# Designing a minibinder against a bacterial DUF433 domain-containing protein

The target, a DUF433 domain-containing protein or one domain of it: MATSTLHKRISIDPAVCHGKPVIKGTRVLVHVVLDALAGGDSIAAIAKDYDITEADIRAAVAYASELVSGEQHFPGSRSTG

The starting binder, 94 residues long: SAAGREGVRDLMRIALEAARQERPDFGRFHERQLEVMREFAREKGLSPAEEEELSSRIRKAFFLFVQAVQAGDPEAARRHEAALRRTLREILLS

The target site combines a nonpolar patch (V28, L29, V32, A36 and Y50) with the acidic residues D35, D41 and D49, and with loops carrying H18, K20 and G40. The starting binder meets it through F26 on helix 2, a run of residues from S56 to Q70 on helix 3, and R23 in a loop.

All structures and outcomes here come from computational prediction, and none is measured. Each variant is built on the baseline, the best design so far, and its mutations carry forward only if it improves on that design. Mutations are always in the binder.

## 1. R59E and K60Y

What is the expected effect of R59E with K60Y? Binding is likely much impaired relative to the baseline.

On binder helix 3, R59 forms salt bridges with target D41 and D49, while K60 rests against that same D49. The variant has no reliable bound model. Removing positive charges and placing a glutamate beside the aspartates plausibly causes repulsion, though the two mutations cannot be judged separately.

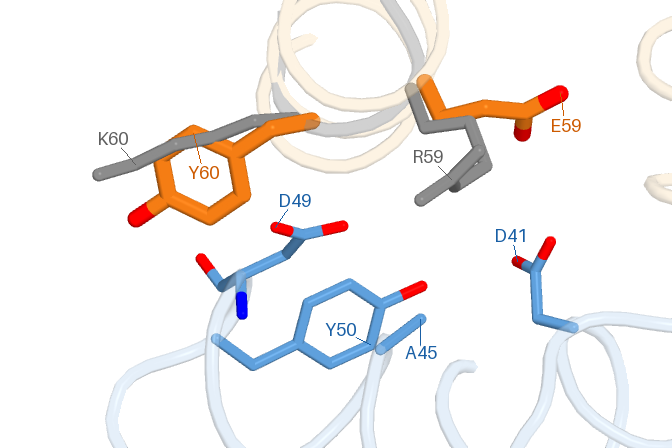
R59E and K60Y are overlaid on the baseline pose, with old side chains gray, new ones orange, and target D41, A45, D49 and Y50 blue. Each close-up shows one of several predicted models, with close polar atoms joined by dashes; only those that persist from model to model count as bonds in the text.

## 2. F26N

What does F26N do to affinity? It is predicted to lower it sharply.

The binder's F26 ring, on helix 2, lies against target V32, D35 and A36. With asparagine, no convincing placement emerges. A short polar side chain is probably a poor cover for this largely nonpolar surface.

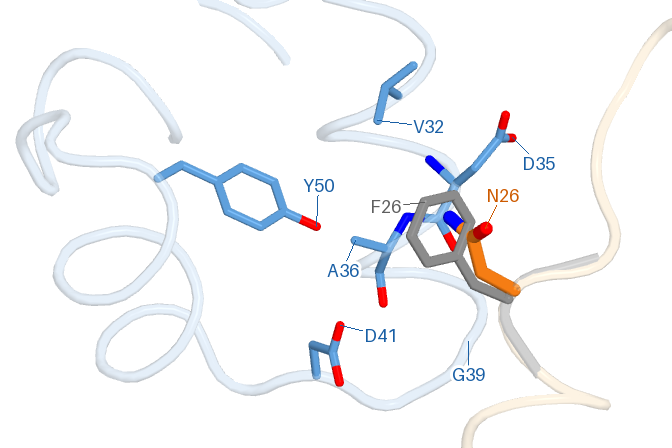
F26N is overlaid on the baseline pose beside target V32, D35 and A36.

## 3. F26Q

How does F26Q compare with the baseline? It falls short in predicted affinity.

Glutamine keeps the ring's contacts with target D35 and A36, but trades packing against V32 for a hydrogen bond to its backbone. That bond apparently does not repay the loss of a broad hydrophobic face.

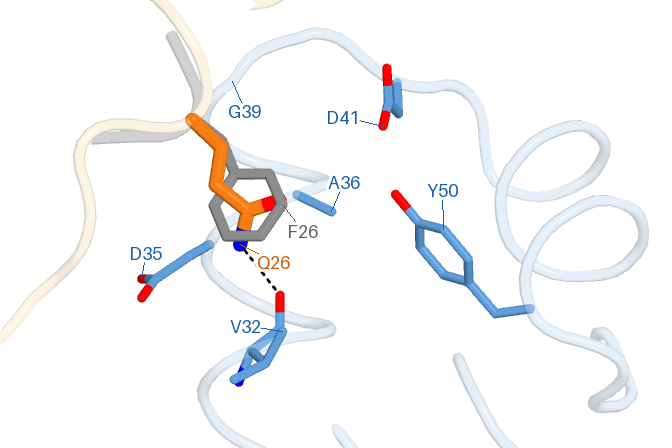
F26Q is shown with target V32, D35 and A36.

## 4. Q70L

What binding outcome is expected from Q70L? Binding is likely improved, and this variant becomes the baseline.

Binder Q70, on helix 3, hydrogen-bonds to target H31, lies against H31 and V32, and uses its backbone to bond to target K20. Leucine only grazes those residues and target L29. Elsewhere, binder H30 gains contact with target G40, and binder R59 loses its salt bridge to target D41. Leucine may suit the nonpolar surroundings, but the contacts do not clearly explain the gain.

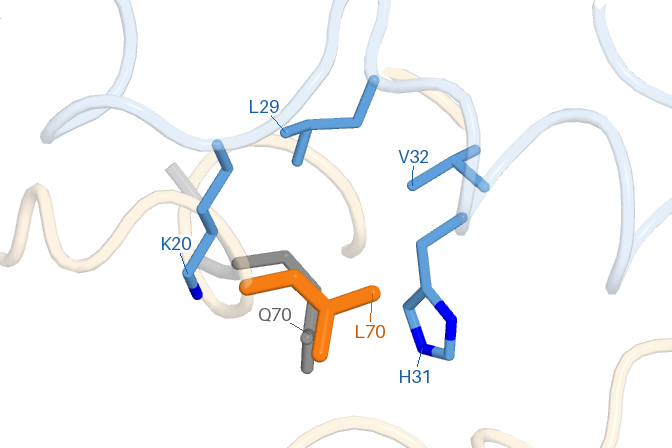
Q70L is shown with target K20, L29, H31 and V32.

## 5. A61Q

How does A61Q change affinity? It greatly lowers the computed affinity.

Binder A61, on helix 3, has no lasting contact with the target, yet the variant cannot be placed with confidence. Interface contacts offer no explanation. The larger side chain might disturb the binder's own packing.

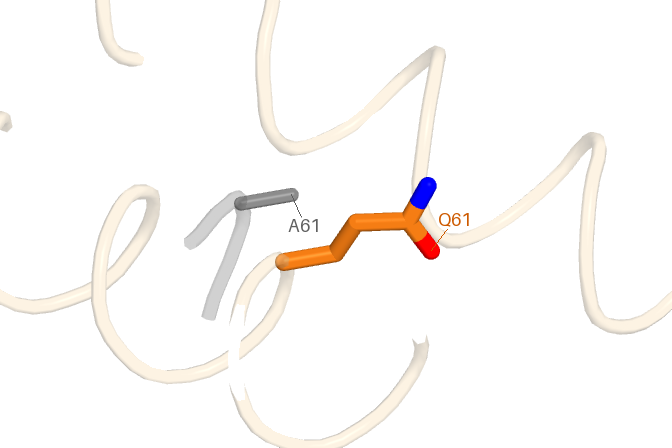
A61Q is shown with no target residue near enough to draw.

## 6. S56R

How does S56R measure up to the baseline? It falls far short in modelled binding.

Binder S56, on helix 3, hydrogen-bonds to target D49, and the arginine variant yields no dependable complex. Although a positive charge looks suited to an aspartate, arginine may be too long here, or may be repelled by nearby target K48.

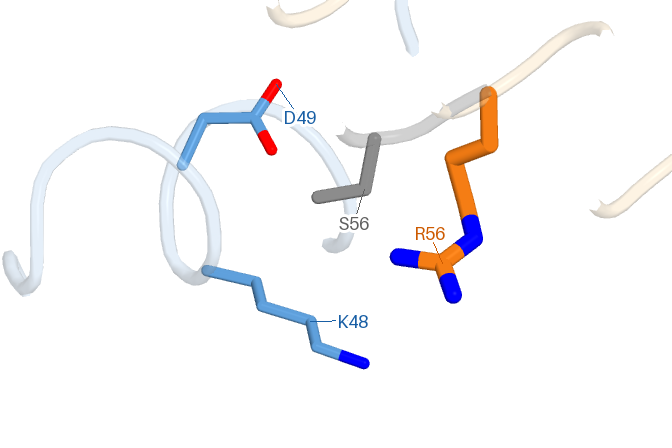
S56R is shown with target K48 and D49.

## 7. F26Y

What should be expected of F26Y? Binding is predicted to be severely impaired.

Tyrosine adds only a hydroxyl to the ring that covers target V32, D35 and A36, yet the binding arrangement becomes uncertain. The site may lack room for that group, or a partner to bond with it once it is buried.

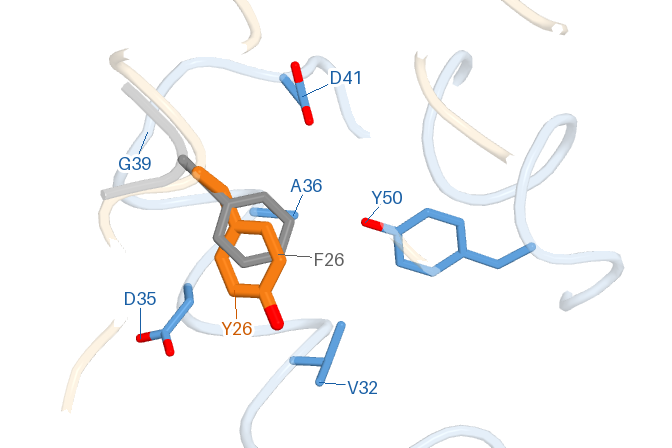
F26Y is overlaid on the baseline pose beside target V32, D35 and A36.

## 8. E53L and S56V

What do E53L and S56V together do to affinity? They lower the predicted affinity steeply.

On binder helix 3, E53 forms a salt bridge with target K48, and S56 hydrogen-bonds to target D49. Neither new side chain can make such bonds, and no trustworthy bound structure results. This charged part of the target seems to prefer polar partners, though each mutation's share of the loss is unknown.

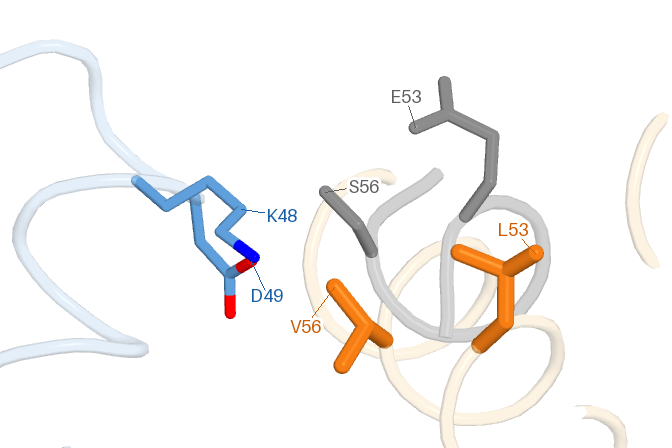
E53L and S56V are shown with target K48 and D49.

## 9. E53Q

Where does E53Q stand against the baseline? It trails far behind in computed affinity.

Glutamine has nearly the shape of binder E53 but lacks the charge that pairs with target K48. The variant finds no well-defined position on the target, which suggests that the charge itself matters.

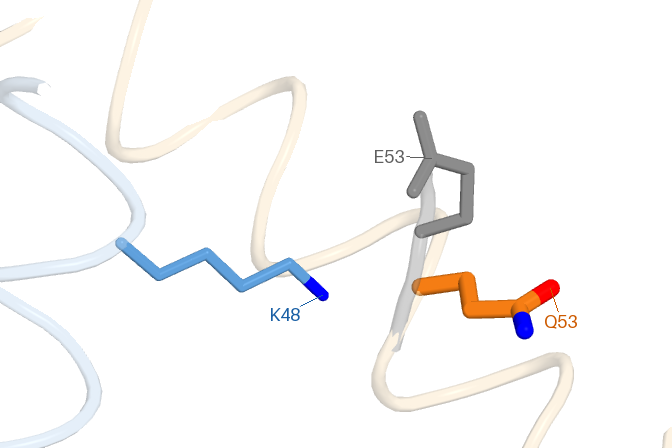
E53Q is shown with target K48.

## 10. F26M

What is the expected result of F26M? Binding is likely impaired relative to the baseline.

Where phenylalanine covers target V32, D35 and A36, methionine keeps only D35. Hydrophobic character alone appears insufficient, perhaps because a flexible chain cannot reproduce the flat face of the ring.

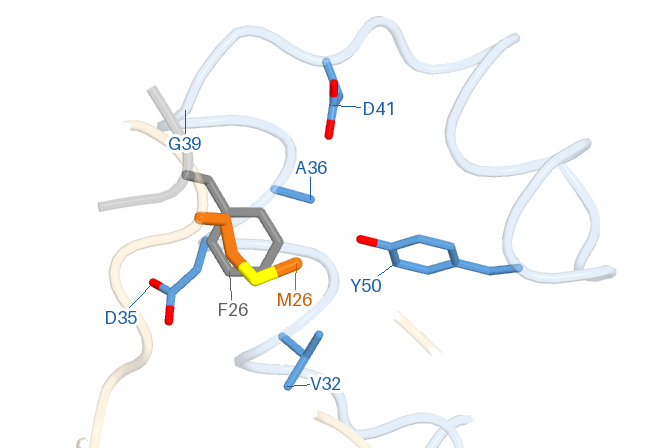
F26M is shown with target V32, D35 and A36.

## 11. H30R and G72E

How do H30R and G72E affect affinity? They are predicted to raise it greatly, and both join Q70L in the baseline.

Binder H30, on helix 2, touches target G40 and hydrogen-bonds to D41. Arginine lies against both, bonds to the G40 backbone and forms a salt bridge with D41. In a binder loop, G72 only brushes target H18, whereas glutamate settles against it and pairs with target K20. Each mutation supplies a complementary charge, so either or both could account for the gain.

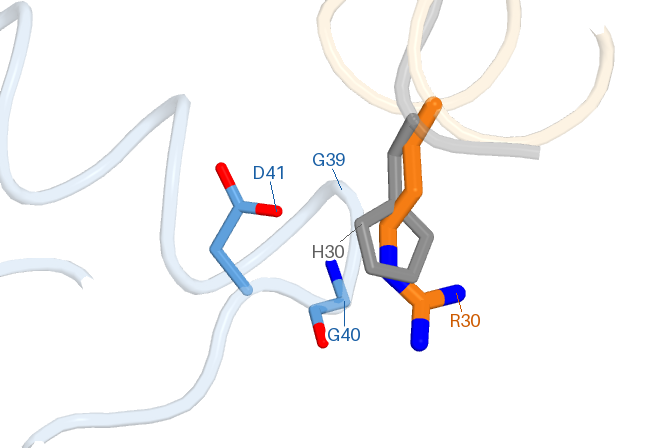
H30R is shown with target G39, G40 and D41.

## 12. Q67N

How does Q67N compare with the baseline? It outperforms it in predicted affinity and is carried forward.

Binder Q67, on helix 3, hydrogen-bonds to the backbone of target R27 and L29 and sits against V28 and L29. Asparagine preserves those bonds while its packing shifts to target L29 and V32. The shorter amide may fit this loop more snugly, with less flexibility to lose on binding.

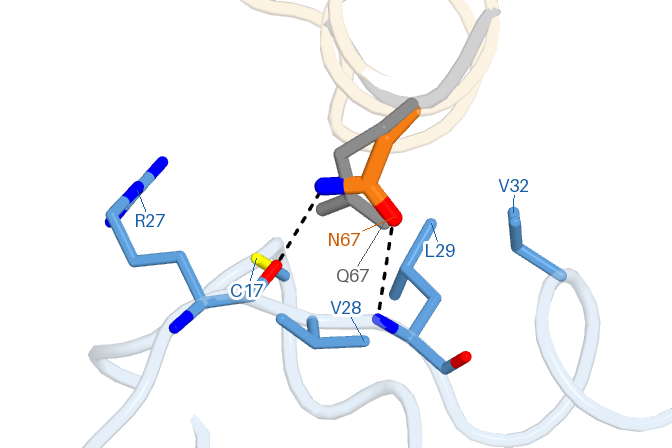
Q67N is shown with target R27, V28, L29 and V32.

## 13. R30S and K60A

What outcome is expected from R30S with K60A? Binding is likely far weaker than the baseline's.

Binder R30 engages target G40 and D41, and binder K60 leans on target D49. With both shortened, the complex cannot be modelled reliably. Lost reach and lost positive charge near the aspartates are plausible causes, but neither mutation is tested alone.

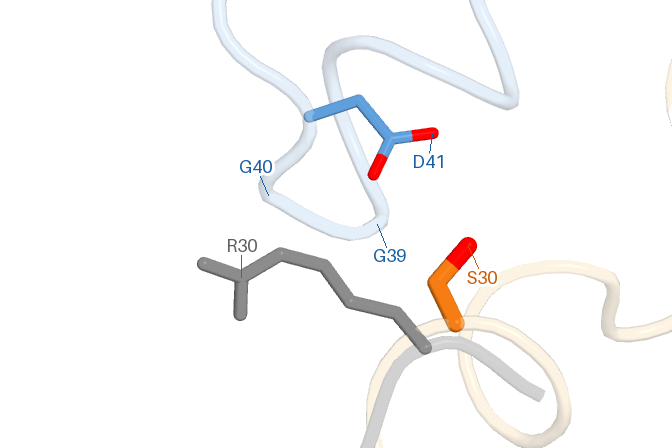
R30S is overlaid on the baseline pose beside target G39, G40 and D41.

## 14. E22D and R30G

What do E22D and R30G do to affinity? They reduce the modelled affinity substantially.

The backbone of binder loop residue E22 hydrogen-bonds to target H31, which the aspartate scarcely reaches. Glycine gives up all of binder R30's contacts with target G40 and D41, and may also loosen helix 2. Both changes could contribute.

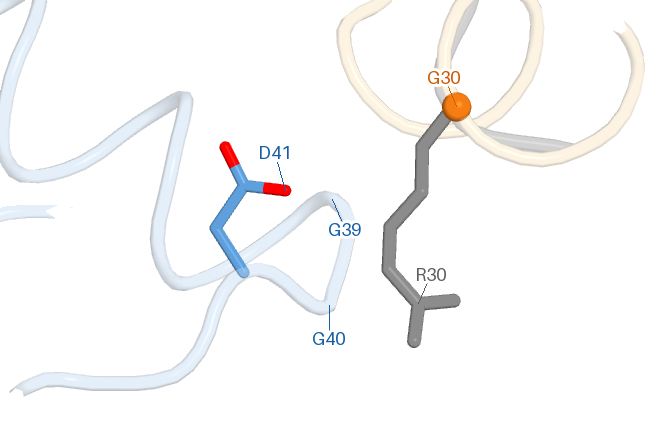
R30G is shown with target G39, G40 and D41.

## 15. R23K and R30P

How does R23K with R30P fare against the baseline? It falls far below it in predicted binding.

Binder R23 forms a salt bridge from its loop to target D35, and binder R30 holds target G40 and D41. The variant has no credible docked arrangement. Lysine keeps the charge with a different geometry, while proline removes a charge and tends to break helices, so the cause cannot be assigned to one.

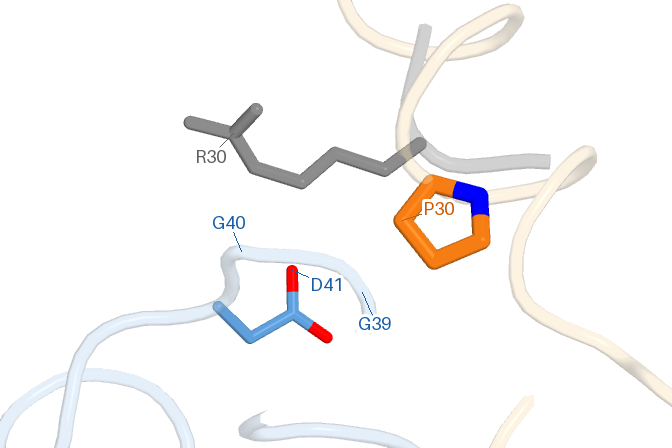
R30P is overlaid on the baseline pose beside target G39, G40 and D41.

## 16. R59A and F63Y

What is the expected effect of R59A with F63Y? Binding is likely much impaired.

On binder helix 3, alanine loses the salt bridge from R59 to target D49 and hardly meets that residue. Binder F63 nestles against target V28, V32 and Y50. Tyrosine leaves the valines for target D41, D49 and Y50, hydrogen-bonding to D41 and, through its backbone, to Y50.

Other contacts shift too. Binder R23 gains packing with target D35, binder N67 meets target Y50, and binder E72 bonds to target H18. Meanwhile, binder E22 loses its bond to target H31, and binder R30 loses its bond to the target G40 backbone and its packing against D41. The new contacts apparently cannot offset what the two mutations jointly remove.

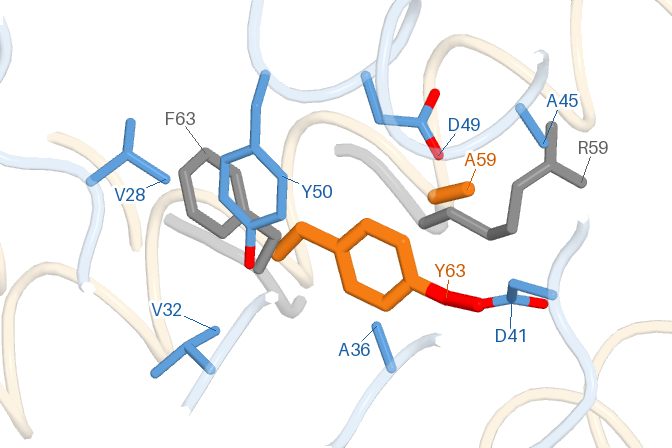
R59A and F63Y are shown with target V28, V32, D41, D49 and Y50.

## 17. F26R

What does F26R do to affinity? It is predicted to lower it greatly.

Arginine retains the ring's contact with target A36 but not with V32 or D35. Binder E22 also loses its bond to target H31, and binder R30 lets go of target G40. Despite the nearby target D35, no salt bridge forms, consistent with a position that prefers a nonpolar ring.

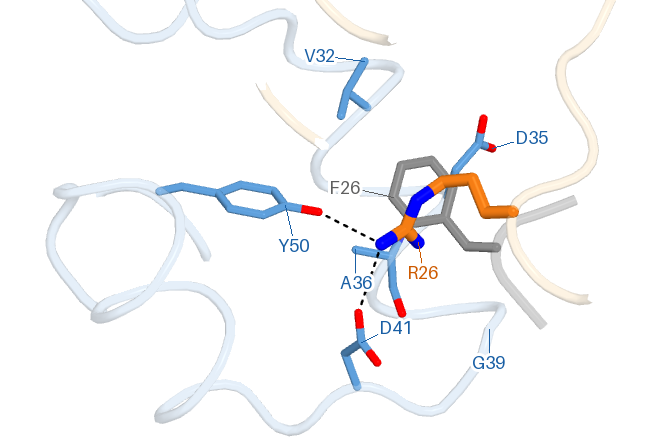
F26R is shown with target V32, D35 and A36.

## The resulting design

The best design, from variant 12, carries H30R, Q67N, Q70L and G72E. It is predicted to bind far better than the start, with a confidently modelled interface.

Its sequence: SAAGREGVRDLMRIALEAARQERPDFGRFRERQLEVMREFAREKGLSPAEEEELSSRIRKAFFLFVNAVLAEDPEAARRHEAALRRTLREILLS

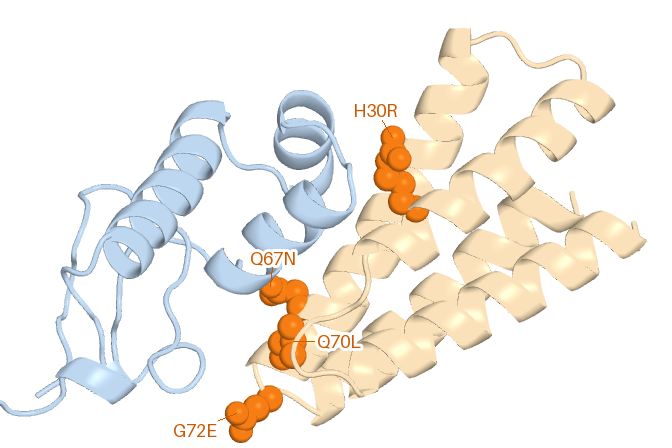
The final complex shows the target in pale blue and the binder in pale orange, with side chains that differ from the start as orange spheres.

## What this target wants from a binder

The predictions favor a nonpolar center, with binder F26 and F63 meeting around target V32. At binder position 26, phenylalanine beats asparagine, glutamine, methionine, tyrosine and arginine. The case for F63 is less direct, since it changes only alongside R59A. Nearby, the models prefer a short amide at binder position 67 to bond with the target backbone, and leucine over glutamine at 70.

Around that center, they favor complementary charges: binder R23, R30 and R59 facing target D35, D41 and D49, and binder E53 and E72 facing target K48 and K20. Of these binder residues, only E53 is tested alone. A small hydrogen-bonding residue at binder position 56 also appears to suit target D49.

The predictions argue against neutralizing or reversing these charges, making the central rings more polar, or enlarging binder S56 or A61. Even mutations as modest as F26Y and E53Q carry a large predicted cost.